The target is a DUF3060 family protein from Roseateles. The site is a stretch of strands and neighbouring loops, where glycines and valines lie among charged and polar side chains. The binder is a helical minibinder of 83 residues. All structures and outcomes here come from computation, not experiment.

Target sequence: MRTSQPPIQIHRRLALAHLAGLGLLLTGCGGGSDEGNVYKLDGVRVKATVDKRGSYDIEVTGVDCELTVASDNRVGRLLITGVSNRVVVREGVTLDLIDFAGNSNRVEVPKGLKVRVVDSGSGNRVNER

Starting binder: SNFSKREMKILKKLEEEIEKAAKESPKVMELYDKIKDDPQTMKILIRIFDRMGGTMSVEEYEITLEALHKDLKKREAEKKKNQ

Here is the predicted structure of the unmutated complex.
């Protein structure tokens, strides 16, 4: 066994692990949280981006919030139970179900995205971009 | 009659908080009065309040109630169009 020279960077253990997934507020109270396979966004006028590996679900219970789902993420159910929220789905995302249980929410999806929509609320829309 | 036992408990606390917020901003009570008789709108408000941990700032009340009032007016207008 030849011993390779270990990199001298033993004191440079970078703390990049905390960069993503910290969906904290910029303008309102509340924010996103990660509860295992469910990302939750609560609050008033919160803007967040979710970017997770593997398959997960999303729950939005907010007011006038904006959530961006990062490219190539795999989302099962997007449940929206608040009011006046906007969800922007980036390219390459798979999304199985949009479930509206709130009002006046909208989801923007890439053209050609295949998704089921269930809507027990009012004034909700899904738009293609 | 439209609210569960749990929802009624949350609603009691919510109305206490709205009364306090209205002392700082009369707009809070004005907006609440416009939506409080619509059960669908109130269920959404109760849900938001509960998810916010059972308290909201005056500004959060103003924004939330304004959004709910706009939603209610939109639904009322759509219903009249279909009559």
């Amino acid at each position: 066994m030849r011993t390779s020279q270990p990199p001298i960077q033993i004191h440079r253990r970078l703390a990049l692990a905390h960069l993503a997934g910290l969906g904290l507020l910029l303008t309102g109270c509340g924010g996103g949280s990660d509860e295992g396979n469910v990302y939750k966004l609560d609050g008033v006028r919160v803007k967040a981006t979710v970017d997770k590996r593997g398959s997960y679900d999303i729950e939005v219970t907010g007011v006038d919030c904006e959530l961006t789902v990062a490219s190539d993420n795999r989302v099962g159910r997007l449940l929206i139970t608040g009011v006046s929220n906007r969800v922007v789905v980036r390219e390459g995302v798979t999304l199985d179900l949009i479930d509206f249980a709130g009002n006046s929410n909208r989801v923007e999806v890439p053209k050609g995205l295949k998704v089921r929509v269930v809507d027990s609320g009012s004034g909700n829309r899904v738009n293609e971009r | 009659s439209n609210f569960s036992k749990r929802e009624m408990k949350i609603l009691k606390k919510l109305e206490e908080e709205i009364e306090k917020a209205a002392k700082e901003s009369p707009k809070v009570m004005e907006l609440y009065d416009k939506i409080k008789d619509d059960p669908q709108t109130m269920k959404i408000l109760i849900r938001i309040f509960d998810r916010m941990g059972g308290t909201m700032s005056v500004e959060e009340y103003e924004i939330t109630l304004e959004a709910l009032h706009k939603d209610l007016k939109k639904r009322e207008a759509e219903k009249k169009k279909n009559q």

On the target, the strands contribute residues such as K40, D42 and T61, while the loops carry V44, R45, V63, V83, N103 and S104. The binder meets them with helices 3 and 4. Every edit is to the binder, and a candidate's edits are kept only if it beats the best design so far.

Problem: In helix 4, E60 rests on target V44, while A67 grazes target V63, V83 and S84. Is a candidate with E60->R and A67->Y predicted to be a stronger or weaker binder than the starting design?

Solution: Weaker. R60 still meets target V44, and Y67 hydrogen-bonds to target D64, but binder I44 and R47 lose contacts. The large ring may nudge helix 3 out of place.

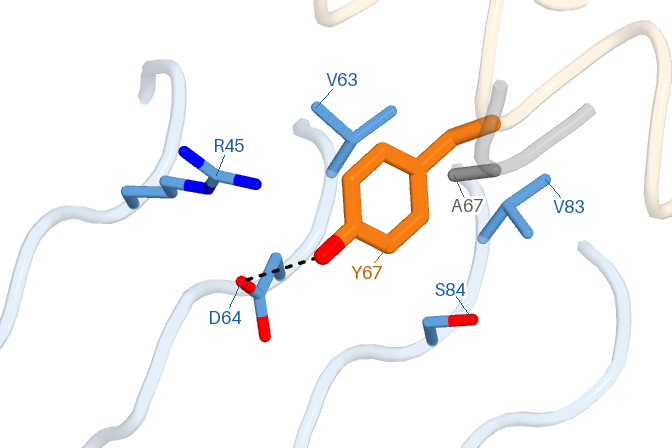
A67->Y near target V63, D64 and S84, with the old side chain gray, the new one orange and target residues blue. Only one of the repeated predictions is pictured each time, with dashes for its possible hydrogen bonds; the discussion ignores those that don't recur across predictions.

Problem: I63 in helix 4 lies against target V44 and R45, and A67 only skims the site. Should we prioritize I63->E with A67->S?

Solution: No, predicted binding falls. E63 forms a salt bridge with target R45 and S67 hydrogen-bonds to target D64, but binder I48 leaves target V63. The new polar pairs may not repay the cost of shedding water.

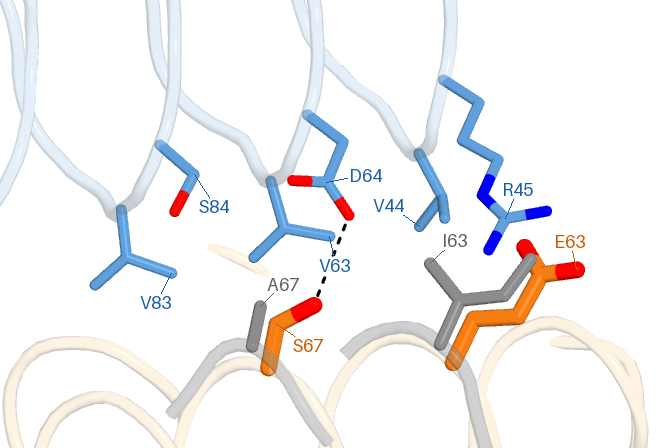
I63->E and A67->S near target V44, R45, V63 and D64.

Problem: M52 in helix 3 covers target G43; in helix 4, E60 meets target V44 and K74 brushes target S104. After M52->Q, E60->W and K74->Q, how well is the candidate expected to bind?

Solution: Far less well. W60 stays on target V44 and Q74 remains peripheral, but Q52 hardly reaches target G43. Glycine leaves its backbone exposed, and methionine probably covers it better than a polar amide, though the other edits may contribute.

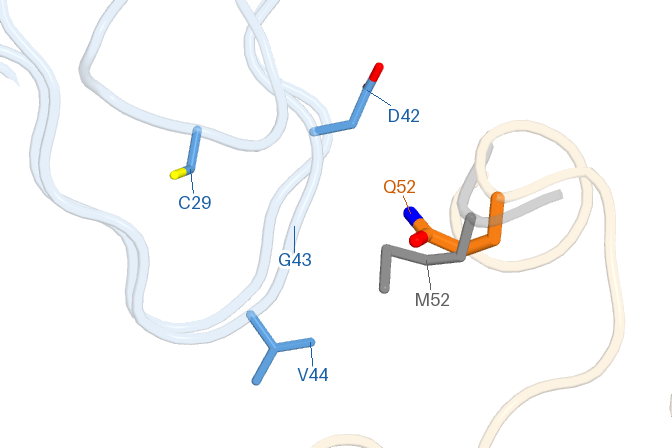
M52->Q near target D42, G43 and V44.

Problem: R51 in helix 3 forms a salt bridge with target D42 and touches target T61, while M56, in a loop, grazes target V44. What's the predicted verdict on R51->A with M56->Y?

Solution: Indifferent, with no real change. A51 still touches target D42 and T61, and Y56 settles against target V44. That added packing, or less repulsion from target K40, may offset the lost salt bridge.

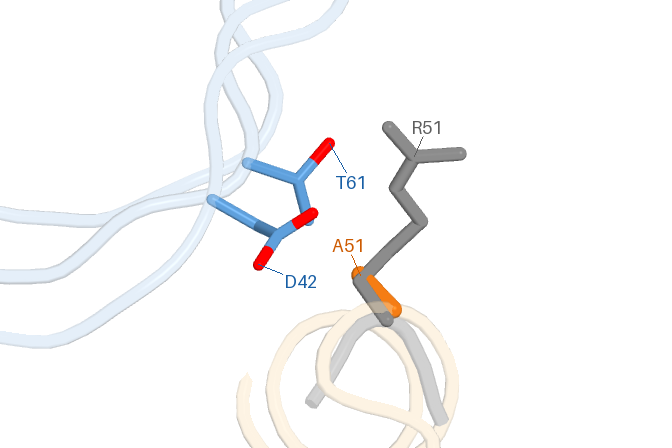
R51->A near target D42 and T61, with the old binder laid onto the new pose.

Problem: In helix 4, I63 touches target V44 and R45, and D71 hydrogen-bonds to target N103 and S104. Does modelled binding get better or worse with I63->M and D71->L?

Solution: Much worse. The model cannot place this candidate reliably, so its contacts are unknown. Leucine's side chain cannot make aspartate's hydrogen bonds, a plausible cause, although I63->M cannot be cleared.

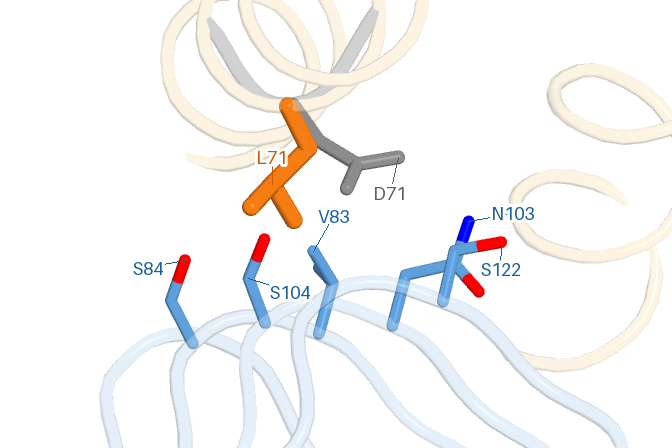
D71->L near target V83, N103 and S104, with the candidate laid onto the earlier design's pose.

Problem: In helix 3, Q40 hydrogen-bonds to target N103, while R47 lies across target T61 and T81, bonding to the latter's backbone. Do Q40->H and R47->E make a stronger or weaker predicted binder?

Solution: Neither, about on par. H40 preserves the bond to target N103, while E47 keeps only the packing against target T81. Arginine's bond to the backbone seems dispensable in this pairing.

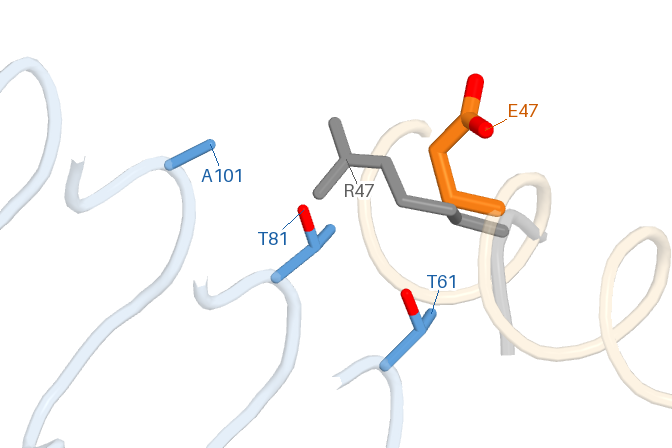
R47->E near target T61, T81 and A101.

Problem: R51 pairs with target D42, M52 covers target G43, and E60 leans on target V44. Is a candidate with R51->M, M52->K and E60->Q worth prioritizing?

Solution: No, predicted binding falls sharply. M51 touches target K40, D42 and T61 without a salt bridge, K52 scarcely reaches target G43, and Q60 loses steady contact. Uncovering target G43 and V44 is a likely cost.

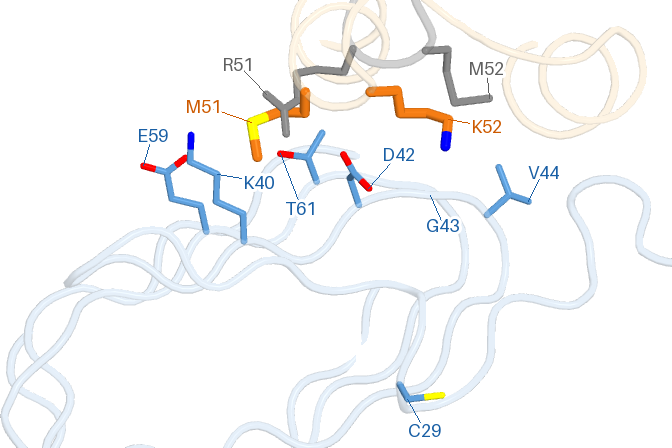
R51->M and M52->K near target K40, D42, G43 and T61.

Problem: R47 and R51, a turn apart in helix 3, bond to the target's T81 backbone and D42 side chain respectively. After R47->Y and R51->Y, how well is the candidate expected to bind?

Solution: Much less well. Both rings touch target T61, but those two bonds are gone. Since each bond has been lost before without evident harm, the trouble may be rigid bulk against the strands, or losing both arginines together.

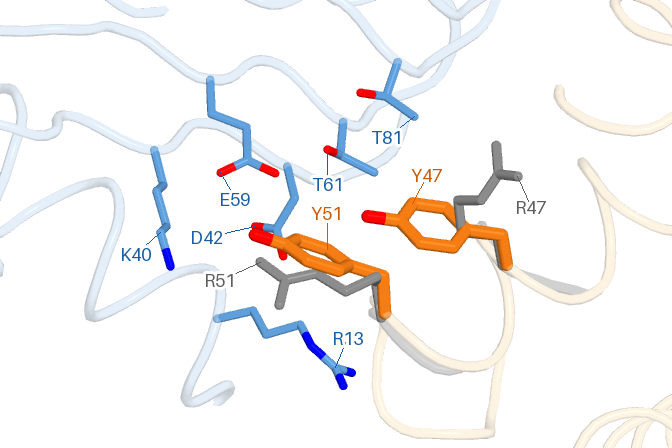
R47->Y and R51->Y near target D42, T61 and T81, with the old binder laid onto the new pose.

Problem: Late in helix 4, K74 grazes target S104 and G123, and R75 rests on target S122. What's the computed verdict on K74->F with R75->K?

Solution: Strongly unfavorable. F74 finds no lasting contact and K75 only brushes target N103 and S122, although binder M52 gains target V44. Lysine keeps the charge, so arginine's reach and flat head may be what matter.

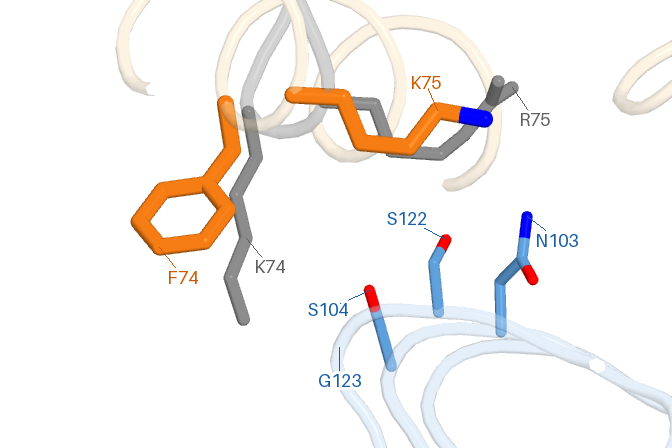
K74->F and R75->K near target N103, S104, S122 and G123.

Problem: Midway along helix 4, T64 sits on target V63 and L68 on target V83. Does predicted binding get better or worse with T64->D and L68->M?

Solution: Far worse. Both new residues keep their valine partners, but binder I44 and R47 lose contacts. Pressing a carboxylate against a nonpolar valine is probably costly, though methionine's share is unknown.

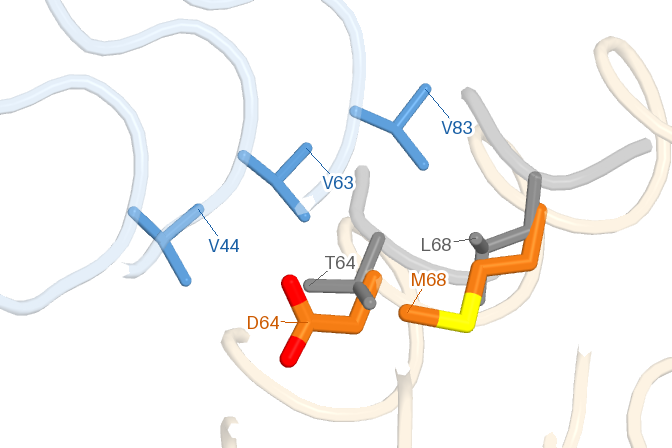
T64->D and L68->M near target V44, V63 and V83.

Problem: R47 spans target T61 and T81, and R51 pairs with target D42. With R47->Q and R51->Y, is the candidate modelled as stronger or weaker than the best design so far?

Solution: Much weaker. Q47 hardly reaches either threonine, and Y51 touches target D42 and T61 with no salt bridge. Two large losses now share Y51, which makes it suspect, but both also remove R47.

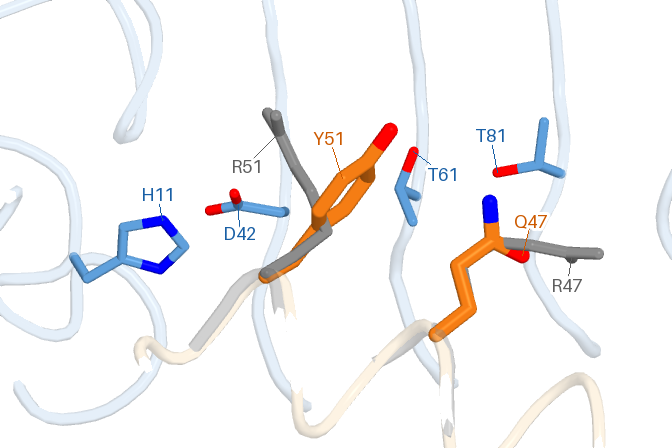
R47->Q and R51->Y near target D42, T61 and T81, with the old binder laid onto the new pose.

Problem: K9 in helix 1, L45 in helix 3 and E76 in helix 4 have no lasting contact with the target. Should we prioritize K9->R, L45->F and E76->L?

Solution: Yes, predicted binding rises, and all three edits carry forward. None of the new residues steadily touches the target, so contacts don't explain the gain. Together they may stabilize the binder's fold.

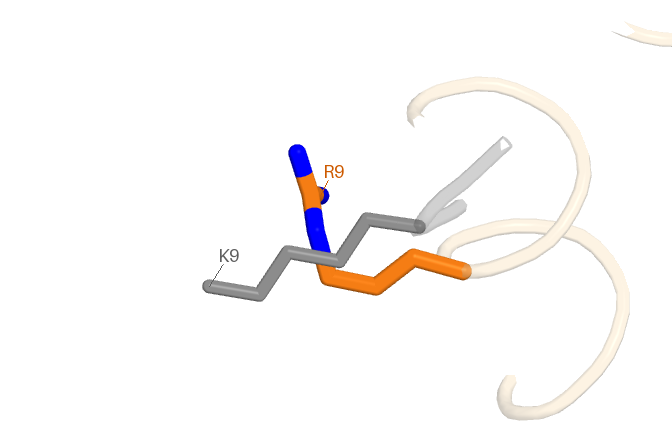
K9->R, with no target residue close enough to draw.

Problem: D37 in a loop and P39 in helix 3 make no steady contact, and K74 skims target S104 and G123. After D37->N, P39->L and K74->E, how well is the candidate expected to bind?

Solution: About as well as the best design so far, so the edits are dropped. N37 and L39 stay off the target, and E74 just brushes target S104. Charge seems to matter little at this edge.

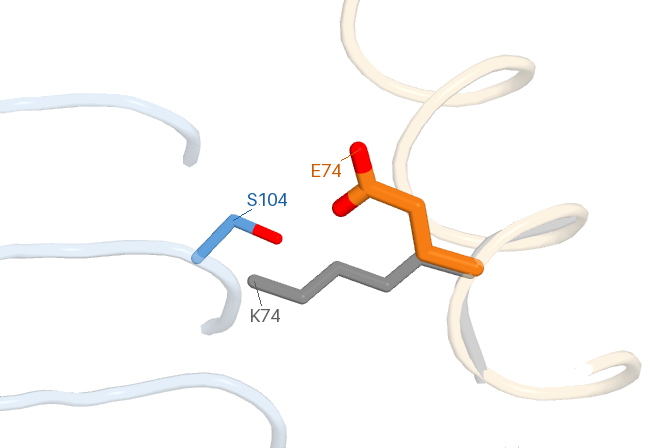
K74->E near target S104, with the old binder laid onto the new pose.

Problem: M52 now covers target G43 and V44; in helix 4, binder E59 has no steady partner and E60 meets target V44. What's the predicted verdict on M52->L, E59->Y and E60->D?

Solution: Unfavorable. L52 touches target D42 and G43 but loses V44, Y59 grazes target R45, and D60 stays on target V44. Branched leucine may follow this loop less well than flexible methionine.

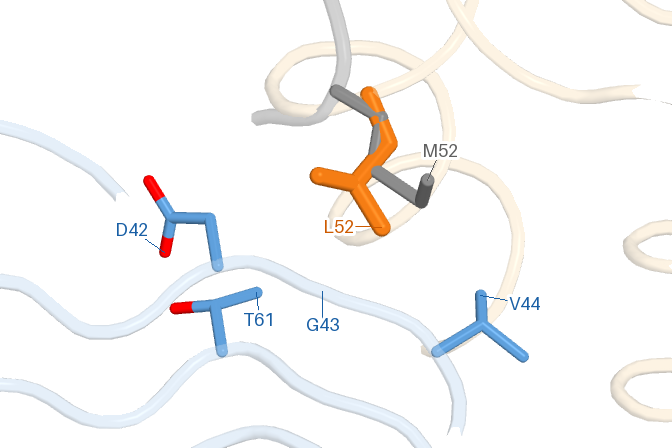
M52->L near target D42, G43 and V44, with the old binder laid onto the new pose.

Problem: M52 lies over target G43 and V44, K74 skims target S104, and R75 meets target S122. Does computed binding get better or worse with M52->L, K74->W and R75->K?

Solution: Much worse. L52 again loses target V44, W74 finds no steady partner, and K75 only grazes target N103 and S122, to which binder Q40 loses its hydrogen bonds. Both ends of the interface probably loosen at once.

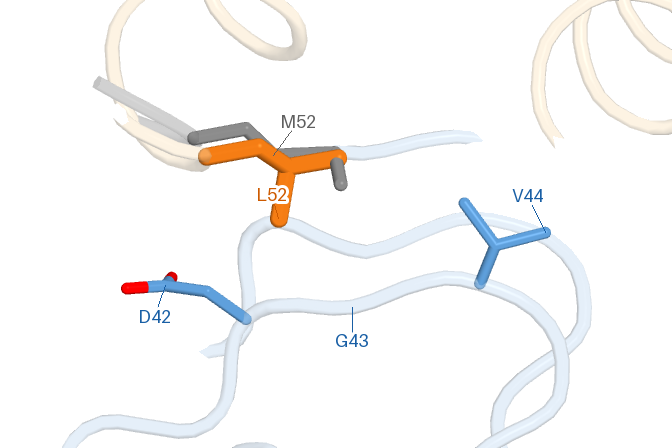
M52->L near target D42, G43 and V44.

Problem: V28 in helix 2 and T41 in helix 3 have no persistent contact with the target. Do V28->I and T41->S make a stronger or weaker predicted binder?

Solution: Stronger, and both edits are kept. Neither new residue engages the target, and binder D71 even loses its packing against target V83. The contacts offer no explanation, though the helices may fit together better.

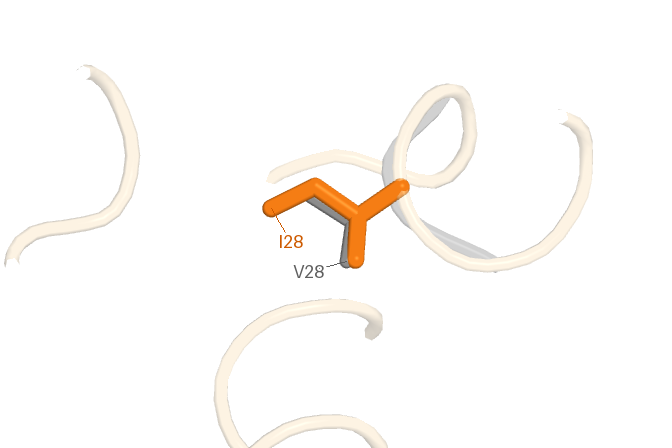
V28->I, with the old binder laid onto the new pose and no target residue close enough to draw.

Problem: I48 in helix 3 rests on target V63, while T55, in a loop, has no steady partner. Should I48->V with T55->K get priority?

Solution: There is no particular reason, since predicted binding is about unchanged, and neither edit is kept. V48 still reaches target V63 and K55 stays off the target, so a slightly smaller nonpolar group apparently suffices at position 48.

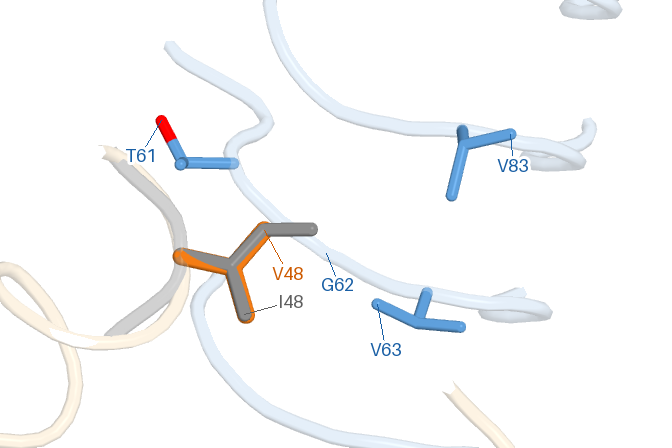
I48->V near target T61, G62, V63 and V83.

The best design overall carries K9->R, V28->I, T41->S, L45->F and E76->L. It is predicted to bind far better than the start, with a confidently modelled interface.

Final binder: SNFSKREMRILKKLEEEIEKAAKESPKIMELYDKIKDDPQSMKIFIRIFDRMGGTMSVEEYEITLEALHKDLKKRLAEKKKNQ

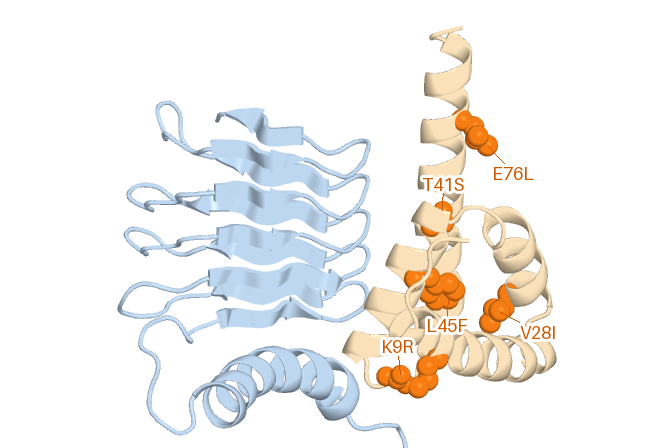
The whole final complex, with the target pale blue, the binder pale orange and side chains that differ from the start as orange spheres.

So what does this target want? Edits always come in groups here, so lessons about single positions are inferences. The predictions favor uncharged, mostly nonpolar cover for the target's glycine and valine loops, supplied by binder I44, I48 (or valine), M52, I63, T64 and L68, with E60 alongside. At the polar end, they favor hydrogen-bonding side chains at binder positions 40 and 71 for the loop holding target N103 and S104, and arginine at 75 against target S122. Over the strands, binder R47 and R51 can each be replaced in some pairings, but replacing both, with tyrosine at 51, fares badly.

The predictions disfavor candidates that replace binder M52, put acids at 63 or 64, make 71 nonpolar, or combine an aromatic at 74 with lysine at 75. New polar bonds are no guarantee of improvement. The predicted gains come from keeping the contacting residues and adjusting the helices that hold them.